Reading side-chain changes in a nanobody against an Ada metal-binding domain protein

Target, an Ada DNA repair metal-binding domain-containing protein from Bacillota (possibly one domain of it): MEREEKIKAVKNKDKRYDGQFFVAVKSTKIVCCPSCSSRTPLEKNIVFFDTLEEALINGYRPCKRCKPEMI

Starting nanobody (VHH): QVQLQESGGGLVQPGGSLRLSCAASGFPSNYYTIGWFRQAPGKEREFVAASFIAYGITNYADSVKGRFTISTDNAKNTVYLQMNSLNSGDTAVYYCAAAYGSPRRMREENFYKYWGQGTQVTVSS

Predicted complex (target, then binder):
Amino acid sequence: MEREEKIKAVKNKDKRYDGQFFVAVKSTKIVCCPSCSSRTPLEKNIVFFDTLEEALINGYRPCKRCKPEMI
Amino acid sequence: QVQLQESGGGLVQPGGSLRLSCAASGFPSNYYTIGWFRQAPGKEREFVAASFIAYGITNYADSVKGRFTISTDNAKNTVYLQMNSLNSGDTAVYYCAAAYGSPRRMREENFYKYWGQGTQVTVSS
């Protein structure tokens, strides 16, 4: 998926993409699911990862609300 | 990079006990699962037990419940499998395996990305 498609999925809180990619927020260092109910972060603050492992290696921690580590 | 090293295998009498160790390195956080699998000669590898380290969530195969216990020493980055009341059906090569995340998938062999080399457990007849 291209970045624009992933951003659209995040804005729509699309549960179909949960587990397919991960939404990391640079300002908070938190990684979320695409469907996370938290406020959609600014696009410039989003880094996408294909796996939770990549996000964890890059210093992001799992969101306590959407719990991407549980998927 | 993630590395797993099993130890503690050996020969034991029926009814005896062994403790296996899995030393884990290269994980950037505790959001990972350690699983134990075993393979007897001529059989498919099967799930034994697992723990999701961050929350201490455990899962045991029915055949080992009450006899096997997982514990951890986070200071040593080591997971233990205490095996009690061993019988001939427990004879196998035991593997530790690891993956990031998901305690819901801890029984699934294909969930695990990282594997140790195995340690032999033999229960004498």
């Amino acid at each position: 998926m291209e970045r624009e498609e992933k951003i659209k999925a995040v804005k729509n809180k699309d549960k179909r993409y949960d587990g397919q990619f991960f939404v990391a927020v640079k300002s908070t260092k938190i990684v979320c699911c695409p469907s996370c109910s938290s406020r959609t972060p600014l696009e410039k603050n989003i880094v996408f990862f294909d796996t939770l492992e990549e996000a964890l290696i890059n210093g992001y921690r799992p969101c306590k609300r959407c719990k991407p580590e549980m998927i | 990079q993630v590395q797993l090293q099993e130890s503690g295998g050996g020969l034991v009498q029926p009814g005896g006990s062994l403790r296996l160790s899995c030393a884990a390195s290269g994980f950037p956080s505790n959001y990972y699962t350690i699983g134990w699998f075993r393979q007897a000669p001529g059989k498919e590898r099967e799930f034994v037990a697992a723990s999701f380290i961050a929350y201490g969530i455990t899962n045991y195969a029915d055949s080992v419940k009450g006899r096997f216990t997982i514990s951890t020493d986070n200071a040593k980055n080591t997971v233990y499998l205490q095996m009690n009341s061993l019988n001939s059906g427990d004879t196998a090569v035991y593997y530790c395996a690891a993956a990031y995340g998901s305690p819901r998938r801890m029984r699934e062999e294909n969930f695990y990305k990282y594997w140790g080399q195995g340690t032999q457990v033999t229960v004498s007849s």

The site consists of the target's helical residues Leu52, Glu53, Leu56, Ile57, Glu69 and Met70, plus loop residues Pro62 and Ile71. The binder's CDR1 lies against Leu56, Ile57, Pro62 and Glu69, CDR2 meets Glu69 and Met70, and CDR3 reaches from Glu53 to Ile71. Numbering is sequential along each chain.

Every gain, loss and tie described here is a computational estimate, as is every structure; nothing is measured. All substitutions are in the binder, and they carry forward only if the mutant beats the best design so far.

1. Phe52→Thr with Tyr114→Phe: predicted binding deteriorates sharply versus the starting design. Originally Phe52 rests against the target's Glu69 and Tyr114 hydrogen-bonds to its Glu53. Threonine offers less packing surface and phenylalanine lacks the hydroxyl, so either could hurt, but the mutant has no reliable pose to inspect.

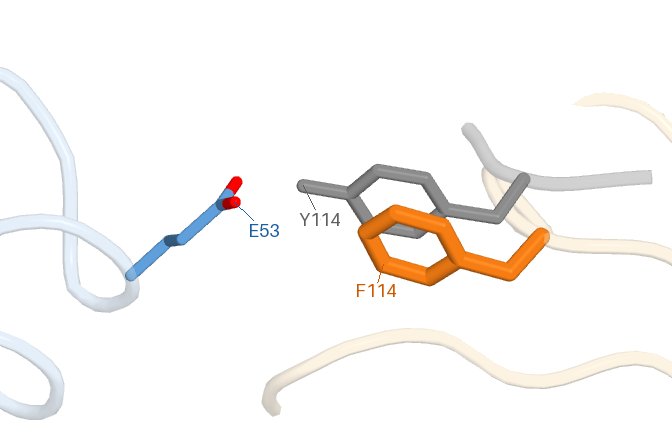
Tyr114→Phe beside the target's Glu53, with the old side chain gray, the new one orange and the target blue. Only one of the repeated predictions is pictured each time, with dashes for its possible hydrogen bonds; some don't hold up in repeat predictions, and the text doesn't count them.

2. For Tyr31→Asn, Phe52→Glu and Ser102→Asn, computed binding is greatly weakened. Tyr31 and Phe52 both lie against the target's Glu69, and Ser102 bonds to its backbone. The new contacts are uncertain, but removing two rings and putting an acid near that glutamate plausibly trades packing for repulsion.

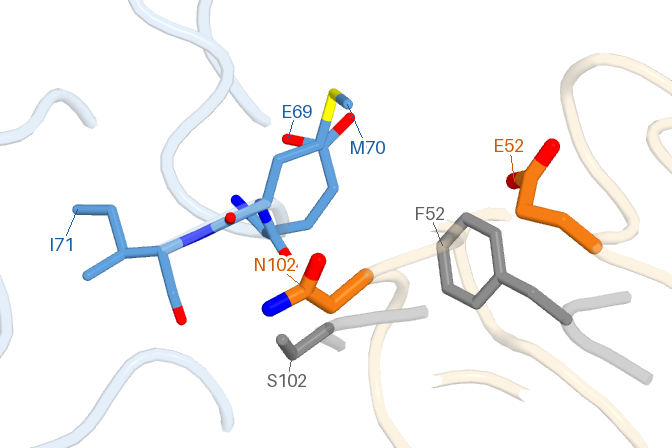
Ser102→Asn and Phe52→Glu with the target's Glu69, Met70 and Ile71.

3. In the Gly101→Asn, Ser102→Glu mutant, the binder's predicted hold is much weaker. Gly101 only grazes the target's Leu52 and Glu69, while Ser102 bonds to the backbone of Glu69 and Ile71. No dependable pose emerges; crowding or the added negative charge may dislodge CDR3.

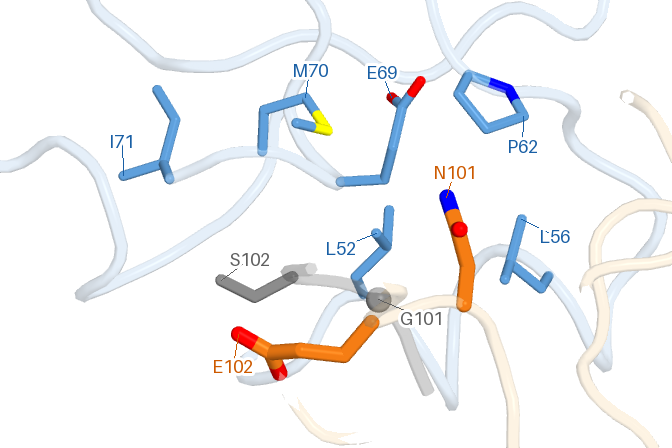
Gly101→Asn and Ser102→Glu among target residues including Leu52, Glu69 and Ile71.

4. Ser29→Leu with Phe52→Gln: modelled binding falls below the best design so far, still the starting one. Ser29 hardly reaches the target's Leu56, so losing the Phe52 ring against the target's Glu69 seems the likelier cause. The mutant cannot be placed reliably, and the two effects are not separated.

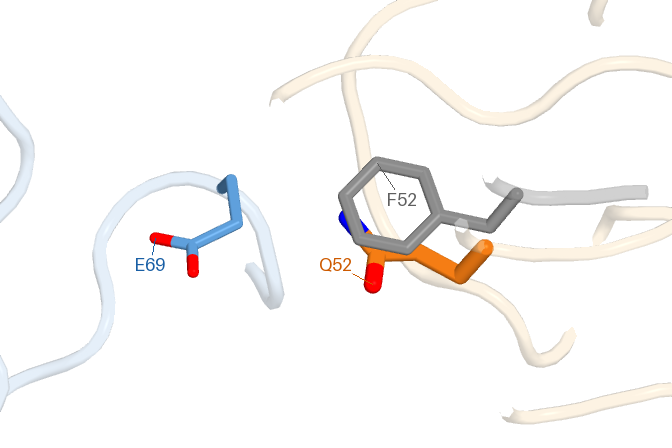
Phe52→Gln next to the target's Glu69.

5. With Tyr55→Asp, Tyr100→Ser and Gly101→Ala, the prediction is much weaker binding. Tyr55 hydrogen-bonds to the target's Glu69 and touches its Met70, and Tyr100 covers its Glu53 and Leu56. The new arrangement is unresolved, but short polar side chains probably cannot replace those rings, and aspartate may repel Glu69.

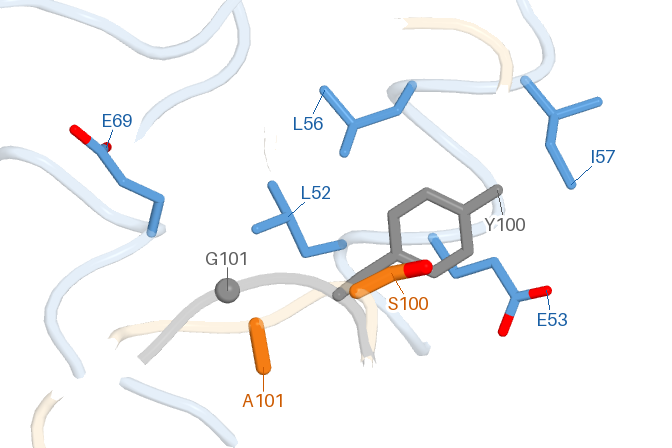
Tyr100→Ser and Gly101→Ala laid onto the earlier design's pose, near the target's Leu52, Glu53, Leu56 and Glu69.

6. In the Pro28→Thr, Ser102→Gly mutant, the expected hold is about the same, so the starting design stays. Threonine merely brushes the target's Leu56 and Ile57, where proline sits snugly. Glycine loses the bond to the target's Ile71 but keeps the backbone bond to its Glu69, suggesting that the serine side chain is dispensable.

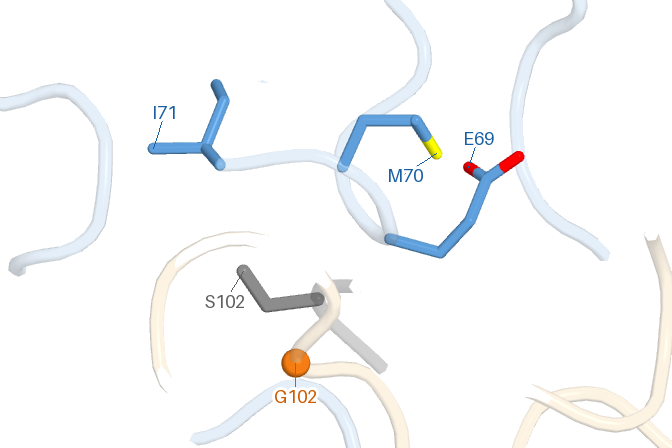
Ser102→Gly alongside the target's Glu69, Met70 and Ile71.

7. Tyr100→Leu with Arg104→Gly: predicted binding deteriorates. Tyr100 lies across the target's Glu53 and Leu56, and Arg104 bonds to the backbone of its Met70. Leucine may fit less well than a flat ring, and glycine may loosen the loop, though no trustworthy pose confirms either.

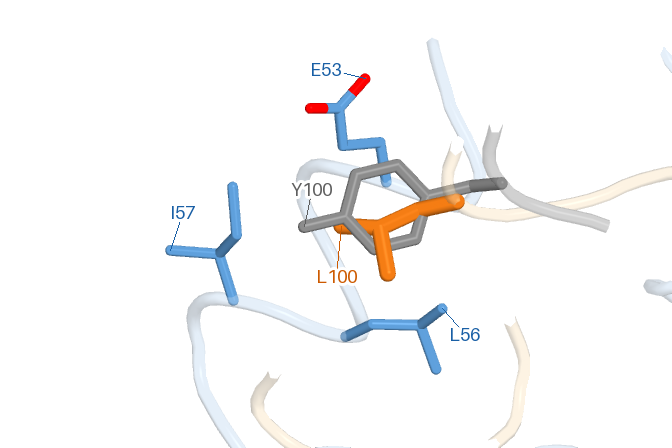
Tyr100→Leu facing the target's Glu53, Leu56 and Ile57.

8. For Pro28→Asp and Gly101→Glu, computed binding is severely weakened. Pro28 sits on the target's hydrophobic Leu56 and Ile57, a poor place for a charge, and Gly101 lies near its acidic Glu69. Both new carboxylates look mismatched, although their positions are uncertain.

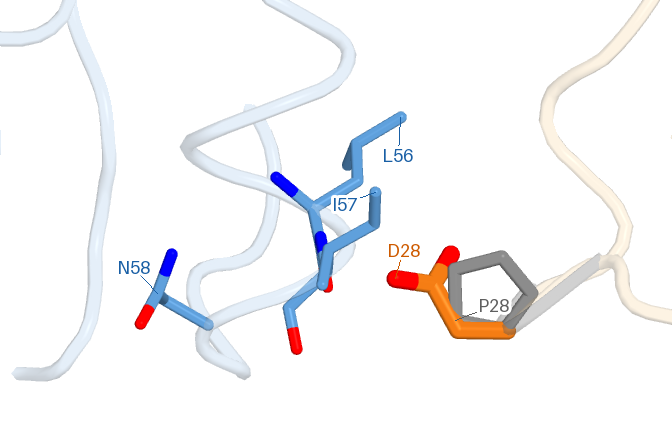
Pro28→Asp laid onto the earlier design's pose, by the target's Leu56, Ile57 and Asn58.

9. In the Gly101→Asn, Arg105→Ile mutant, the modelled hold is far weaker. Gly101 just skims the target's Leu52 and Glu69, and Arg105 its Ile71. These faint contacts do not explain the loss, and no convincing pose results. Position 101 may need glycine's small size or backbone freedom.

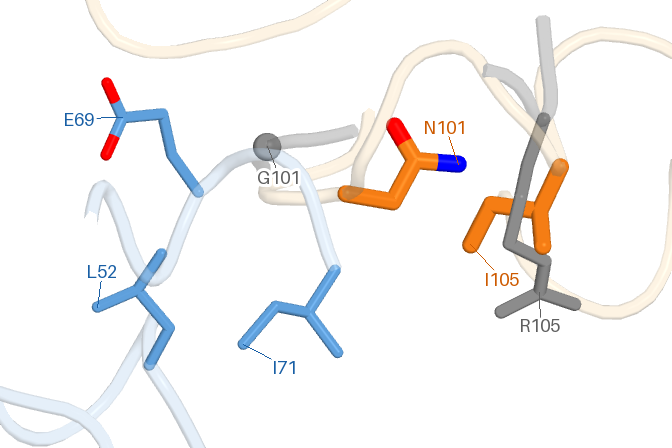
Gly101→Asn and Arg105→Ile with the target's Leu52, Glu69 and Ile71.

10. Tyr31→His, Tyr55→Ala and Ser102→Leu: expected binding drops steeply. All three original residues engage the target's Glu69, with Tyr31 also against its Pro62 and Tyr55 against its Met70. The mutant's placement is unclear, but shrinking both tyrosines while adding bulk at 102 could spoil that fit.

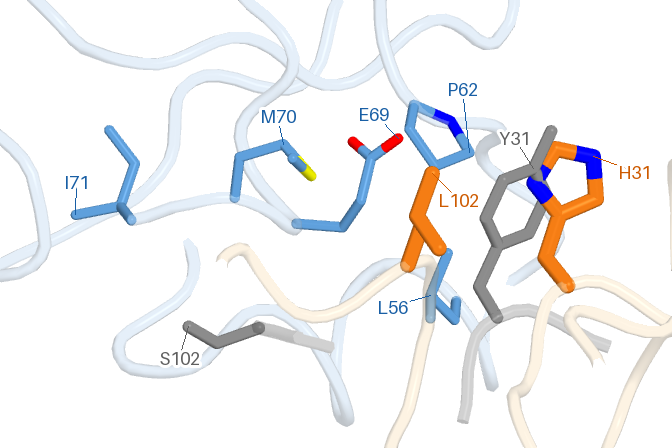
Tyr31→His and Ser102→Leu among target residues including Pro62, Glu69 and Met70.

11. With Arg104→Ile and Tyr114→Arg, binding is predicted to be greatly weakened. Isoleucine has no side-chain donor to offer the target's Met70 backbone, which Arg104 bonds to. Arginine at 114 could in principle replace tyrosine's bond to the target's Glu53, but no credible pose supports that.

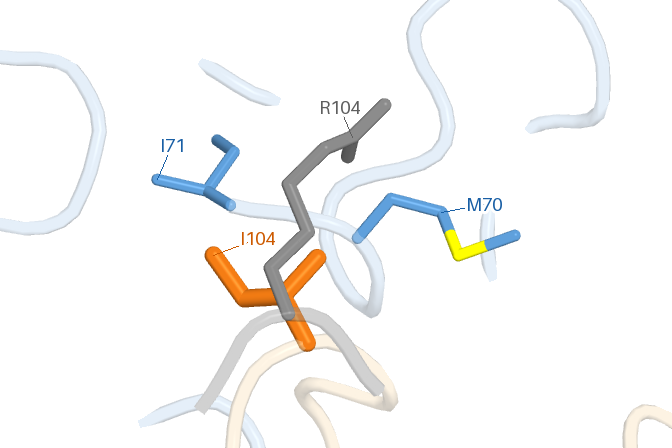
Arg104→Ile near the target's Met70 and Ile71.

12. In the Tyr55→Phe, Tyr114→Arg mutant, the computed hold is much weaker. These tyrosines hydrogen-bond to the target's Glu69 and Glu53, respectively. The new contacts cannot be read reliably, but the result suggests that at least one glutamate prefers a hydroxyl presented on a rigid ring.

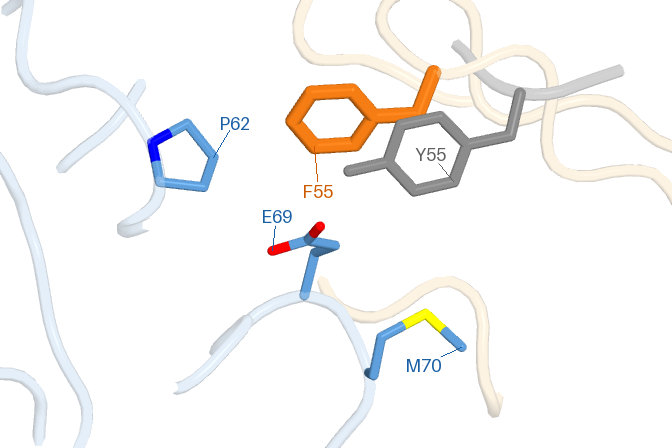
Tyr55→Phe with the target's Pro62, Glu69 and Met70.

13. Tyr100→Asn with Gly101→Arg: predicted binding deteriorates heavily. The ring covering the target's Glu53 and Leu56 goes, and a long side chain arrives where glycine grazes its Leu52 and Glu69. The pose is unsettled; lost packing or crowding may outweigh any attraction to the glutamates.

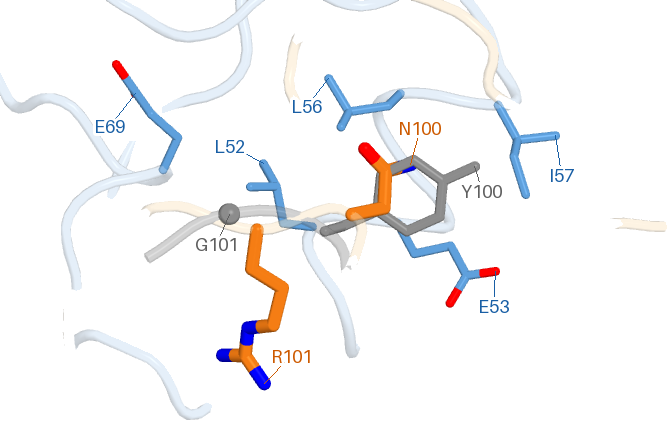
Tyr100→Asn and Gly101→Arg laid onto the earlier design's pose, near the target's Leu52, Glu53, Leu56 and Glu69.

14. For Ser102→Gly, Pro103→Val and Arg104→Tyr, computed binding is improved, and all three carry forward. Gly102 keeps the backbone bond to the target's Glu69 and gives up the one to its Ile71. Val103 still leans on the target's Met70 and adds a backbone bond to Glu69, plausibly through the amide hydrogen that proline lacks. Tyr104 bonds backbone to backbone with Met70 and also packs against it, while the binder's Tyr55 loses its Met70 contact. Better backbone pairing may explain the gain, though no substitution is isolated.

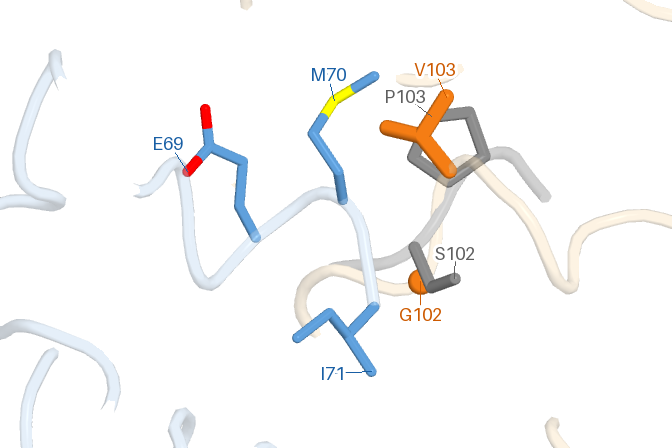
Ser102→Gly and Pro103→Val along the target's Glu69, Met70 and Ile71.

15. In the Ala99→Ser, Glu108→Leu mutant, the predicted hold is stronger than in mutant 14, and both are kept. Neither position contacts the target steadily before or after, so direct contacts offer no explanation. The binder's Arg105 gains a hydrogen bond to the backbone of the target's Ile71, perhaps because CDR3 settles differently.

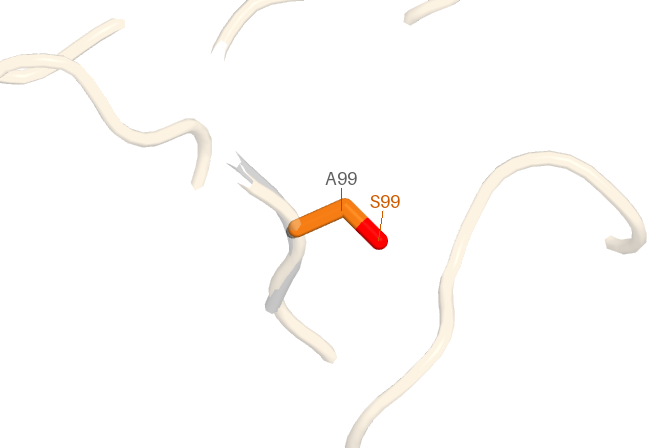
Ala99→Ser, with no target residue close enough to draw.

16. Pro28→Ile with Asn30→Asp: modelled binding improves over mutant 15, and both carry forward. In that parent, Pro28 packs only against the target's Ile57; isoleucine covers Leu56 too, as suits a branched hydrophobic side chain. The binder's Tyr31 also picks up contact with the target's Glu69. Position 30 has no lasting contact either way, though it may contribute indirectly.

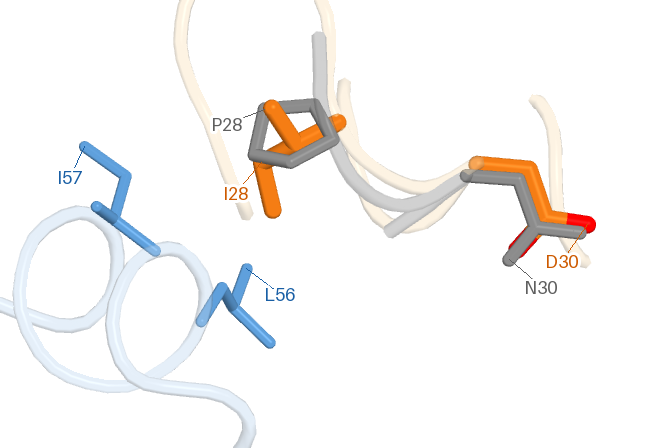
Pro28→Ile and Asn30→Asp with the target's Leu56 and Ile57.

17. With Tyr104→Phe and Tyr114→Asp, predicted binding is greatly weakened relative to mutant 16. Phe104 keeps tyrosine's contacts with the target's Met70, whereas Asp114 loses both the bond and the packing to its Glu53. The binder's Ile28 leaves the target's Leu56 and Ile57, while its Gln1 and Phe27 reach the target's Glu53 and Ile57. This points to the short, like-charged aspartate shifting the interface.

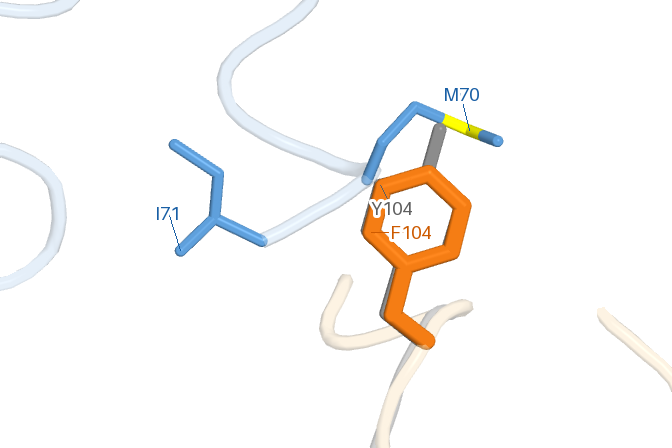
Tyr104→Phe beside the target's Met70 and Ile71.

The best design overall is mutant 16, carrying Pro28→Ile, Asn30→Asp, Ala99→Ser, Ser102→Gly, Pro103→Val, Arg104→Tyr and Glu108→Leu. It is predicted to bind far better than the start, with moderate confidence in the modelled interface.

Final sequence: QVQLQESGGGLVQPGGSLRLSCAASGFISDYYTIGWFRQAPGKEREFVAASFIAYGITNYADSVKGRFTISTDNAKNTVYLQMNSLNSGDTAVYYCAASYGGVYRMRLENFYKYWGQGTQVTVSS

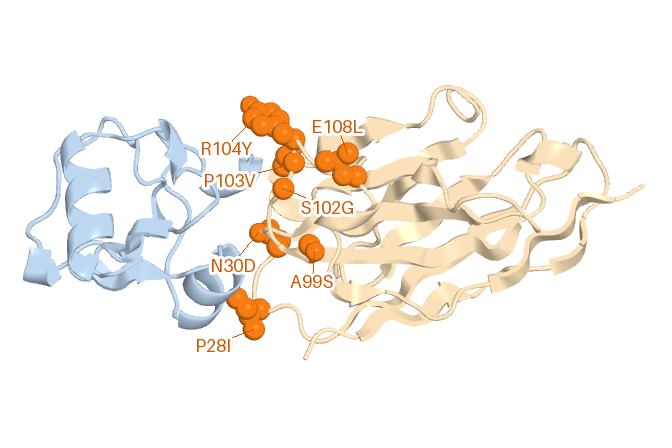
The final complex, with the target pale blue, the binder pale orange and side chains that differ from the start as orange spheres.

The predictions favor a CDR3 whose backbone pairs with the target's Glu69 and Met70: glycine at binder position 102, valine at 103 and an aromatic ring at 104, followed by Arg105 reaching the target's Ile71. They also favor a hydrophobic residue at 28 against the target's Leu56 and Ile57. The binder's Tyr31, Phe52 and Tyr55 surround Glu69, while its Tyr100, Tyr114 and salt-bridging Lys113 hold Glu53. Away from direct contact, the binder's Ser99 and Leu108 help as a pair.

The predictions disfavor replacing those aromatics around the two glutamates, adding any tested side chain at 101, enlarging 102, or placing acids against the target's glutamates or hydrophobic patch. Every mutant combines substitutions, so these preferences for individual positions remain inferences.